# Substitutions at a nanobody interface with ribosomal protein uL13

The starting design is a 124-residue nanobody (VHH) modelled against large ribosomal subunit protein uL13 from Thermoprotei, lying across one of its helices with CDR3 reaching beyond. All structures and effects described here are computed, and none is measured.

Target sequence: MSQADVVIIDATNQILGRMCSKVVNLLKEGKKVYIVNAEKAVISGPKARVVEGYKLLFTVGTLFNPYKQGIRRPRSPINIVKRTIRGMLPKTPKGLRMLKNVKVYIGVPKELEGKQTLRFEDADVKRLKGKYITVEELAKEMGWNAYVKPAK

Starting design: EVQLVESGGGLVQPGGSLRLSCAASGRISSNGAMGWYRQAPGKGRELVAGINVRNGNTGYADSVKGRFTISRDNAKNTLYLQMNSLRPEDTAVYYCAFLEVRLEGGDIILPMYWGQGTLVTVSS

Structure prediction before any mutation:
Amino acid sequence: MSQADVVIIDATNQILGRMCSKVVNLLKEGKKVYIVNAEKAVISGPKARVVEGYKLLFTVGTLFNPYKQGIRRPRSPINIVKRTIRGMLPKTPKGLRMLKNVKVYIGVPKELEGKQTLRFEDADVKRLKGKYITVEELAKEMGWNAYVKPAK
Amino acid sequence: EVQLVESGGGLVQPGGSLRLSCAASGRISSNGAMGWYRQAPGKGRELVAGINVRNGNTGYADSVKGRFTISRDNAKNTLYLQMNSLRPEDTAVYYCAFLEVRLEGGDIILPMYWGQGTLVTVSS
């Protein structure tokens, strides 16, 4: 791929839904997207409401495993971001192929250190007028342990 | 606006059963989920069971799995929780909830609507 086909997104202080919507647009353009600092993205709303809502949402199943029931294993920041993107992509084989073109990381992996990153101005946390929490905080409330290696 | 009213709580002995009901008024969006939460005295509110409004998929907390069953009657717009083999640790105020999944200007907005709660006491 040429340099123009690869985009590295710094999720720090980016509003999760807005950032993921823009990532979906990049994927539809045929780009490969790396998202770093995924745990530092933010979700609008008071902590208790956001946590309660996400717990219910993830408990009732996933698009990938509709037959798996019960409270699932704690969700990592990687899984939270990828599932948000998955929910915005077409539910077709083409959409699933686009999802393979996104890689999500906690922190910045060694191979991406020092590389130029992109941020979306209209997804910046400054655009929020109310309370918010980080994706890391949500994941921890859902039982994620930061020292446990995330699932693929 | 969605309004939720729980009923069916009460005092029951360990090993007994109760059926909670939640009557919903207003429009229940198909893009969402309903669930039962509970809050014991001095503790945080915890999810007990949920059901996806669109596809009917269900999920349960490990502490109640195999004992509780969530179901929904679409014609009556009513959510149920069948609670069997009740234990003293199930004592709590049980709340019905509706979660709407809404996308506004790219933001994921998860408005939640709550009932007022119904008390379940499991004691001999």

Numbering is sequential along each chain and follows no antibody scheme. Binder Ala33, Leu47, Asn52, Leu99 and Val101 cover the helical face that runs from target Gly53 to Val60, while framework Tyr37, Arg45 and Trp114 gather around target Glu52. Further along CDR3, Leu103 meets target Met88, and Gly106 and Asp107 engage target Arg18. Each mutant is built on, and compared with, the best design so far, called the working design.

## CDR3 and CDR2 around the target helix

When G106Q and L110W are introduced into the starting design, predicted binding declines. Binder Gly106 shares a backbone hydrogen bond with target Arg18, whereas glutamine only grazes target Ser21 and Asp122. Trp110 rests on target Tyr54 as leucine does, but binder Leu99 loses target Leu56. The missing hydrogen bond is a plausible cause, though the substitutions are not separated. Neither is kept.

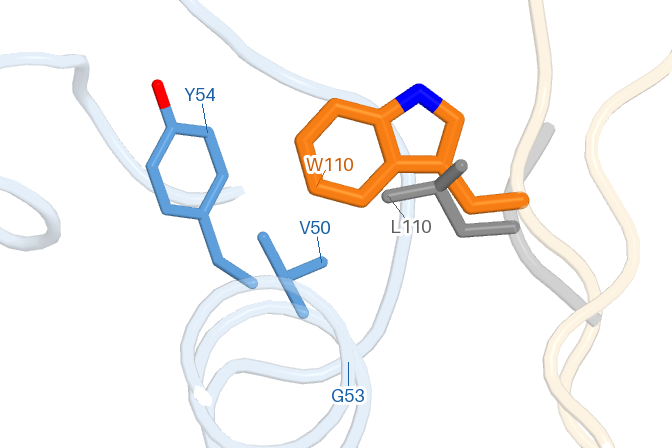
L110W is shown beside target Val50, Gly53 and Tyr54, with the old side chain gray, the new one orange and target residues blue. Dashes in these pictures mark polar contacts in a single prediction; the description keeps to bonds found in a majority of the models.

N57Y, when placed in the working design, leaves predicted binding about where it was. This CDR2 position trades a hydrogen bond to the backbone of target Val60 for packing on target Thr62. Binder Arg54 also nears the like-charged target Lys91, and binder Tyr37 loses its bond to the backbone of target Glu52. Gains and losses may cancel, and Asn57 stays.

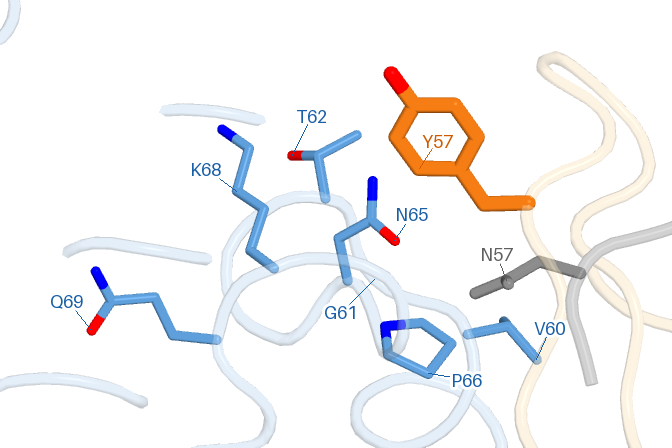
N57Y is shown with target Val60, Gly61, Thr62 and neighbouring residues.

The combination of T58N, G59V and L99F lowers predicted affinity. In CDR2, Asn58 makes no stable contact, while Val59 adds packing on target Thr59 and Val60. In CDR3, Phe99 gains target Glu52 but gives up Leu57, and binder Tyr37 and Met112 both lose interactions with Glu52. The ring may crowd this part of the helix. The mutant is set aside.

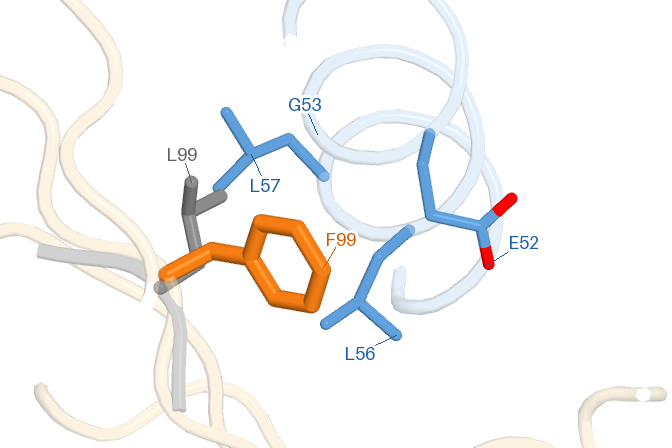
L99F is shown against target Glu52, Gly53, Leu56 and Leu57.

When G59H and I108R enter the working design, predicted binding falls steeply. The model finds no reliable placement for the binder, so the new contacts cannot be read. Binder Gly59 lies close to target Thr59 and Ile108 rests on target Gly17, and either site may lack room for a large polar side chain. Both substitutions are dropped.

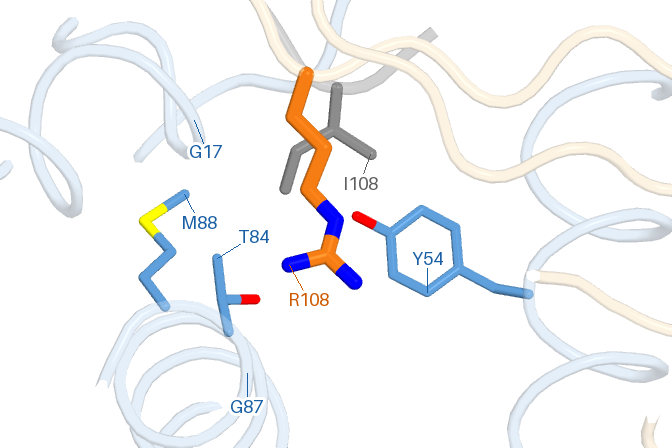
I108R is shown among target Gly17, Tyr54, Thr84, Gly87 and Met88.

## The Arg18 patch and the CDR2 edge

N57G and D107V together shift predicted binding favorably. Gly57 gives up the hydrogen bond to target Val60. Val107 replaces a salt bridge to target Arg18 with packing against Ile15, Arg18 and Leu128, a largely nonpolar patch that plausibly suits valine better than a carboxylate. Binder Gly105 gains a backbone hydrogen bond to Arg18, and binder Asp62 pairs with target Arg72. This mutant becomes the working design.

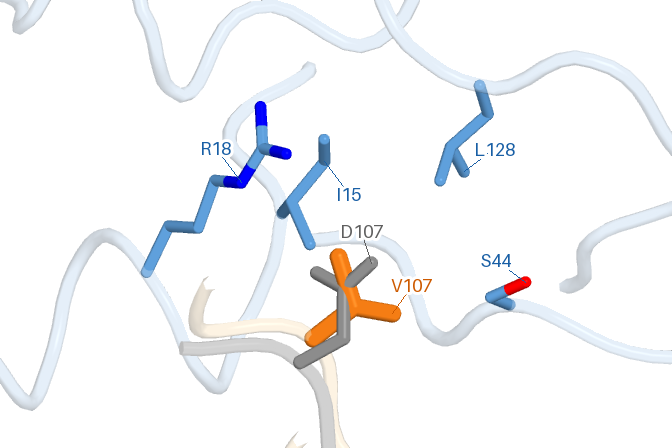
D107V is shown with target Ile15, Arg18, Ser44 and Leu128.

The effect of N31Y, T58S and G59N is a large drop in predicted affinity. Tyr31 in CDR1 reaches target Leu63 and Asn59 hydrogen-bonds to the backbone of target Thr59, while Ser58 sheds a marginal contact and binder Asp62 loses its salt bridge. These changes hardly explain so large a decline, although every mutant that replaces Gly59 fares poorly. None is retained.

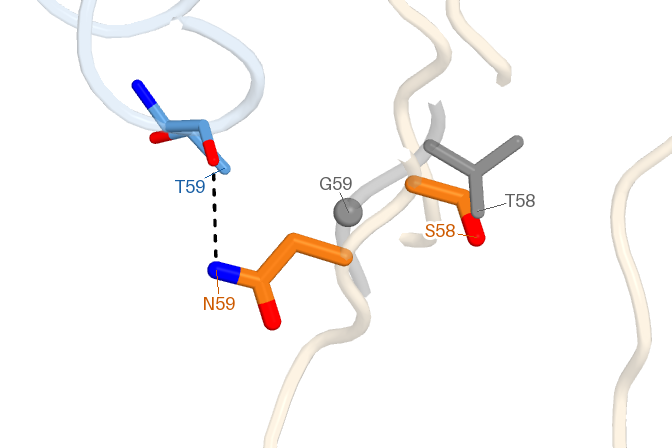
G59N and T58S are shown next to target Thr59.

## CDR3 on the helical face

When L99V is introduced into the working design, predicted binding improves. Valine touches the same target residues as leucine, Gly53, Leu56 and Leu57, so the differences lie around it. Binder Tyr37 regains the backbone of target Glu52, Leu47 reaches target Lys55 and Met112 reaches target Gly53, although Arg45 and Trp114 release Glu52. The shorter side chain may let its neighbours settle differently. Val99 is carried forward.

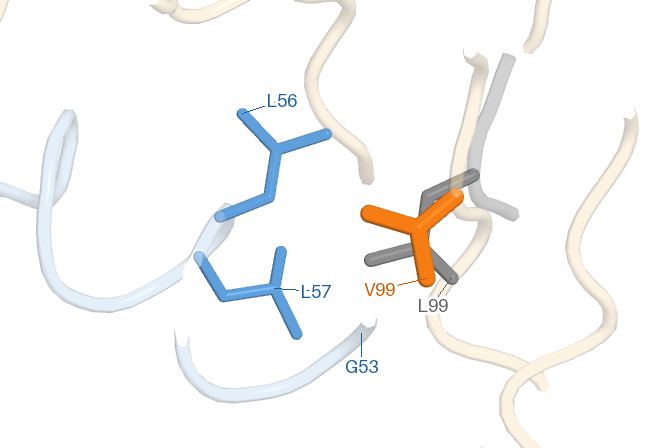
L99V is shown against target Gly53, Leu56 and Leu57.

V99I with I108V, when placed in the working design, weakens predicted binding greatly. Ile99 keeps the same helical contacts, but Val108 only skims target Gly17 and Tyr54, and binder Val107 loses target Leu128. Shortening residue 108 may loosen this stretch of CDR3, though a cost from Ile99 cannot be excluded. The working design is unchanged.

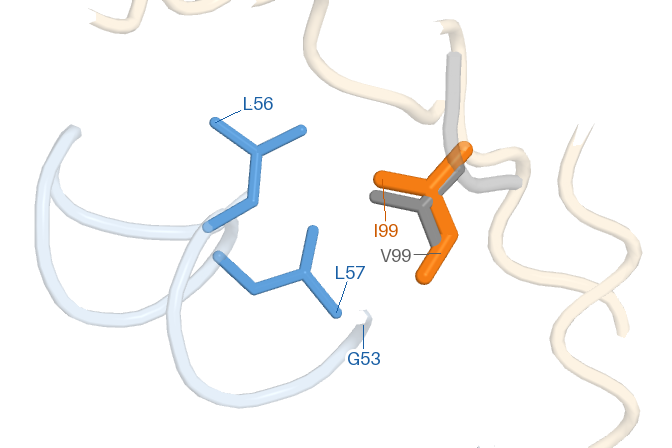
V99I is shown with target Gly53, Leu56 and Leu57.

Together, V99L, P111D and M112F raise predicted affinity. Leu99 covers the same target residues as valine. Asp111 forms a salt bridge with target Arg49, where proline makes no lasting contact. Phe112 gives up methionine's contact with Arg49 but lies on target Glu52 and Gly53, where the absence of a glycine side chain could accommodate a flat ring. Binder Tyr37 now bonds to the side chain of Glu52 instead of its backbone. All three are adopted, with the credit undivided.

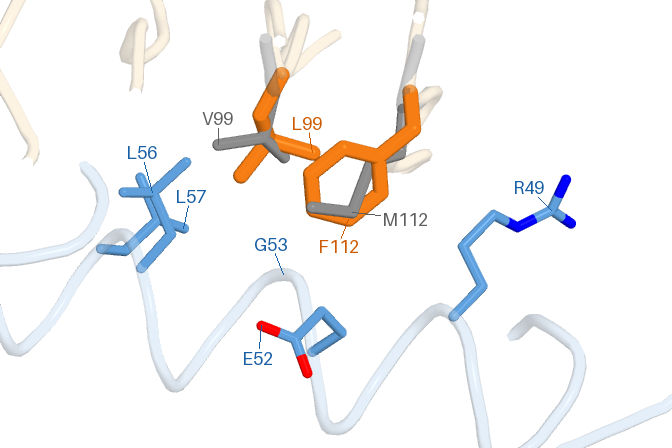
M112F and V99L are shown with target Arg49, Glu52, Gly53, Leu56 and Leu57.

When A33F and G106D are introduced, predicted binding declines sharply, and no dependable complex emerges. In the working design, Ala33 of CDR1 sits against target Leu56 and Gly106 bonds to the backbone of target Arg18. Phenylalanine may be too bulky for the first site, or aspartate may distort the loop at the second. Both are rejected.

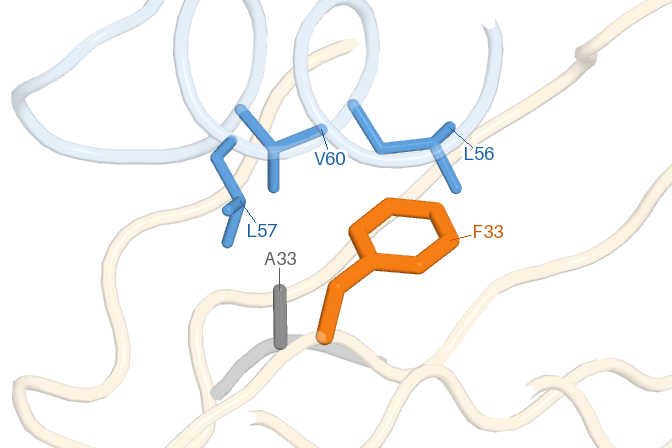
A33F is shown near target Leu56, Leu57 and Val60.

G50N and F112Y, placed in the working design, make predicted binding much weaker, again without a trustworthy docked arrangement. Gly50 of CDR2 lies just off target Leu56 and Val60, and Phe112 rests on target Glu52 and Gly53. Each substitution adds volume and a polar group near the helix, which a close fit may not allow. Neither is kept.

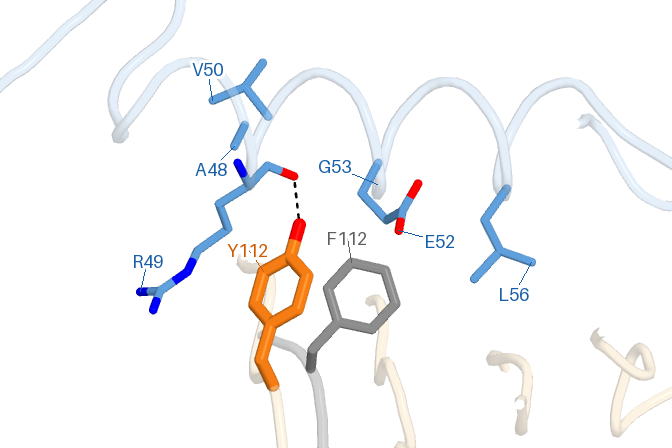
F112Y is shown among target Arg49, Glu52, Gly53, Leu56 and nearby residues.

## Polar and nonpolar contacts across the loops

The reversion V107D lowers predicted affinity by a large margin. Aspartate restores the salt bridge to target Arg18 but forfeits the packing on Ile15, Arg18 and Leu128, and binder Gly105 loses its hydrogen bond. Because this substitution stands alone, it is good evidence that the modelled site prefers valine to the charge pair. Val107 remains.

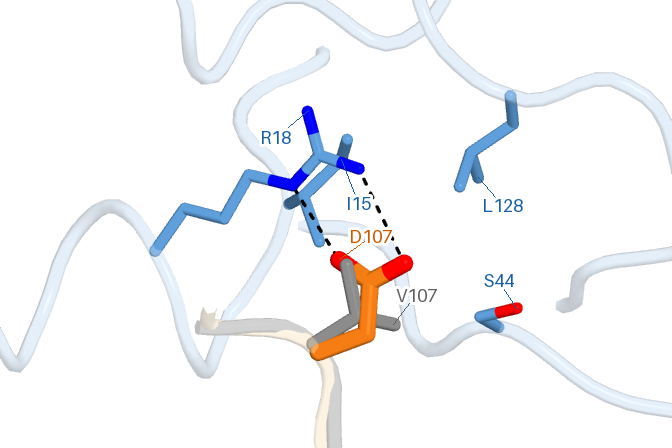
V107D is shown with target Ile15, Arg18, Ser44 and Leu128.

When N52R and L99T are introduced into the working design, predicted binding drops heavily. Arg52 in CDR2 keeps asparagine's packing on target Val60 and adds a hydrogen bond to the backbone of target Leu57. Thr99 retains the helical contacts, but binder Val101 loses Leu57. Placing a charge and a hydroxyl against this nonpolar face may cost more than the new bond returns. The mutant is discarded.

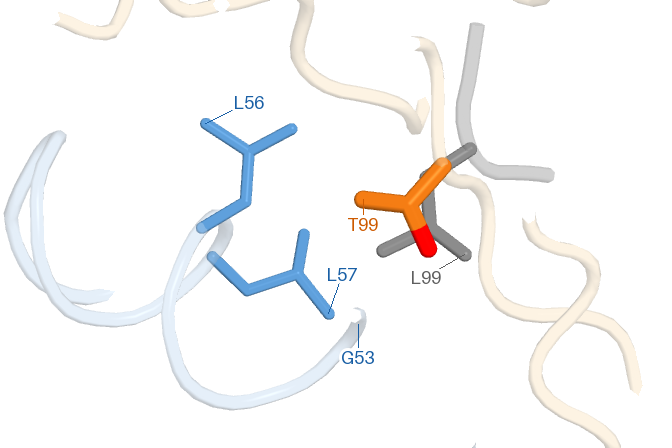
L99T is shown against target Gly53, Leu56 and Leu57.

R54W with I108Q shifts predicted binding strongly for the worse. Trp54 in CDR2 finds target Lys91, where arginine has no regular partner. Gln108 hydrogen-bonds to target Tyr54 but no longer packs on Gly17. As with arginine and valine at position 108, the result suggests that isoleucine's shape matters, although each is tested alongside another substitution. Neither change is retained.

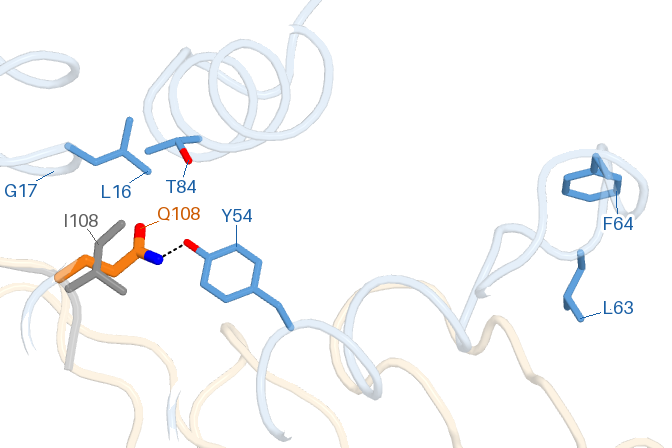
I108Q is shown among target Leu16, Gly17, Tyr54, Leu63, Phe64 and Thr84.

N31I and G106T reduce predicted affinity substantially. Binder residue 31 stays clear of the target. Thr106 preserves the backbone bond to target Arg18 and adds packing on Arg18 and Ser21, yet binder Gly105 loses its hydrogen bond and Val107 loses target Leu128. Glycine may therefore allow a loop shape that serves its neighbours, consistent with the glutamine and aspartate mutants. The working design stands.

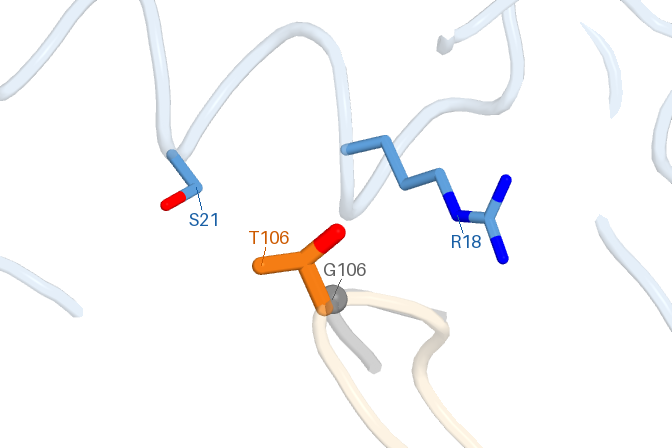
G106T is shown beside target Arg18 and Ser21.

## CDR1 and the length of CDR3

When N31D is introduced into the working design, predicted binding holds roughly steady. Neither asparagine nor aspartate at this CDR1 position makes a persistent contact with the target, so the added charge probably has little to act on. Asn31 is kept.

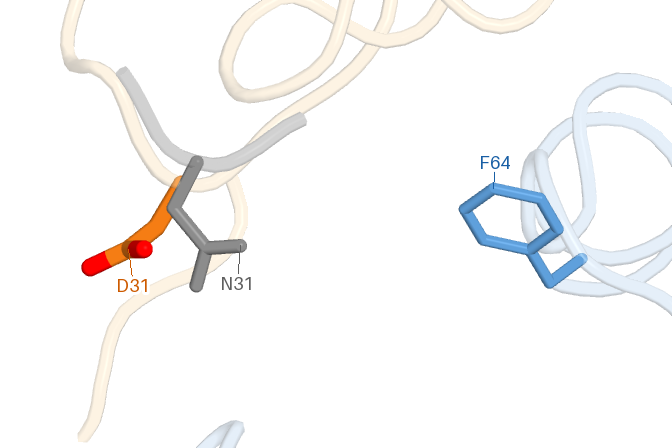
N31D is shown with target Phe64.

L99V, when placed in the current working design, shifts predicted binding unfavorably. Valine now touches only target Leu56, losing Gly53 and Leu57. Binder Tyr37 returns to the backbone of target Glu52 and Arg45 regains its salt bridge, apparently without compensating. The same substitution helps in the earlier design with Pro111 and Met112, so the preferred size at position 99 seems to depend on those neighbours. Leu99 stays.

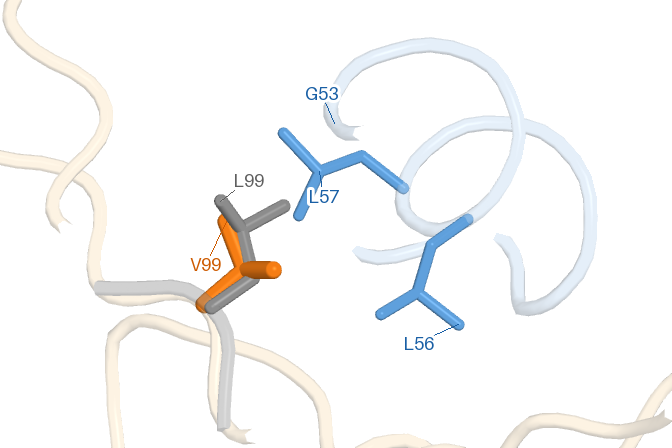
L99V is shown with target Gly53, Leu56 and Leu57.

E104P, G105D and D111N together keep predicted affinity about the same. Binder residue 104 remains out of contact, and Asp105 keeps the backbone hydrogen bond to target Arg18. Asn111 only brushes target Arg49, which suggests the salt bridge is dispensable, unless the other substitutions offset its loss. The mutant is not adopted.

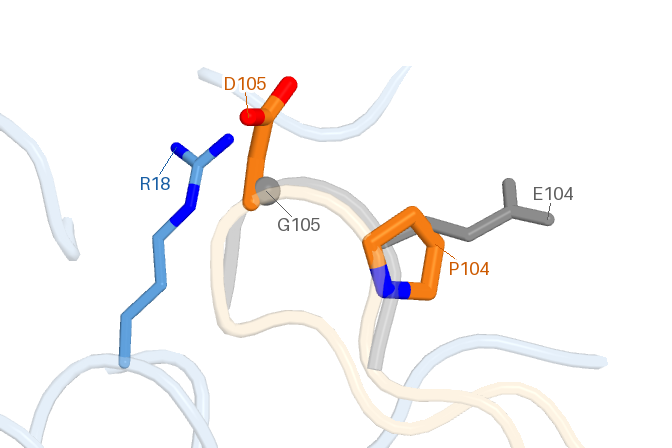
G105D and E104P are shown near target Arg18.

## What the target asks of a binder

The best design overall carries N57G, D107V, P111D and M112F, with position 99 back at its original leucine. It is predicted to bind far better than the starting design, and its interface is modelled with confidence.

Final design: EVQLVESGGGLVQPGGSLRLSCAASGRISSNGAMGWYRQAPGKGRELVAGINVRNGGTGYADSVKGRFTISRDNAKNTLYLQMNSLRPEDTAVYYCAFLEVRLEGGVIILDFYWGQGTLVTVSS

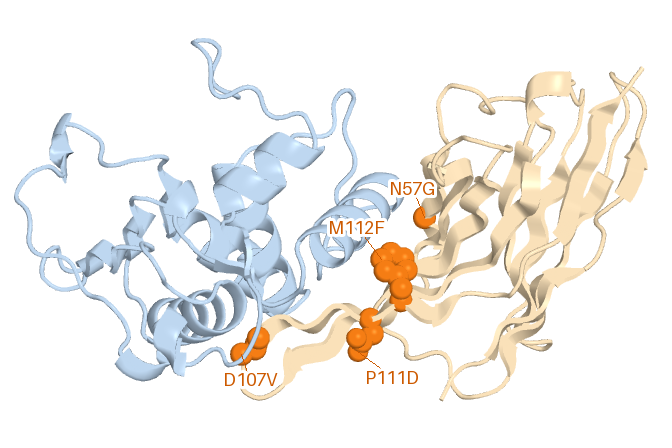
The whole final complex is shown with the target pale blue, the binder pale orange and the side chains that differ from the start as orange spheres.

The predictions favor close nonpolar coverage of target Gly53, Leu56 and Leu57. Binder position 99 suits an aliphatic side chain matched to its surroundings, leucine when Asp111 and Phe112 are present, supported by Ala33, Leu47 and Val101. Binder Tyr37 hydrogen-bonds to target Glu52, Leu110 covers target Val50 and Tyr54, and Leu103 meets target Met88.

Around target Arg18, the predictions favor backbone hydrogen bonds from binder residues 105 and 106, glycine at 106, valine at 107 against target Ile15 and Leu128, and isoleucine at 108 against target Gly17. Salt bridges appear less important than this fit: the one from Asp111 to target Arg49 may be optional, and aspartate at 107 is clearly disfavored.

The predictions also argue against enlarging binder Ala33, Gly50, Gly59 or Gly106, replacing Ile108, or putting new polar groups against the nonpolar helical face, although these cautions rest on mutants with several substitutions. An added contact is no assurance of stronger predicted binding, particularly when neighbouring residues lose theirs.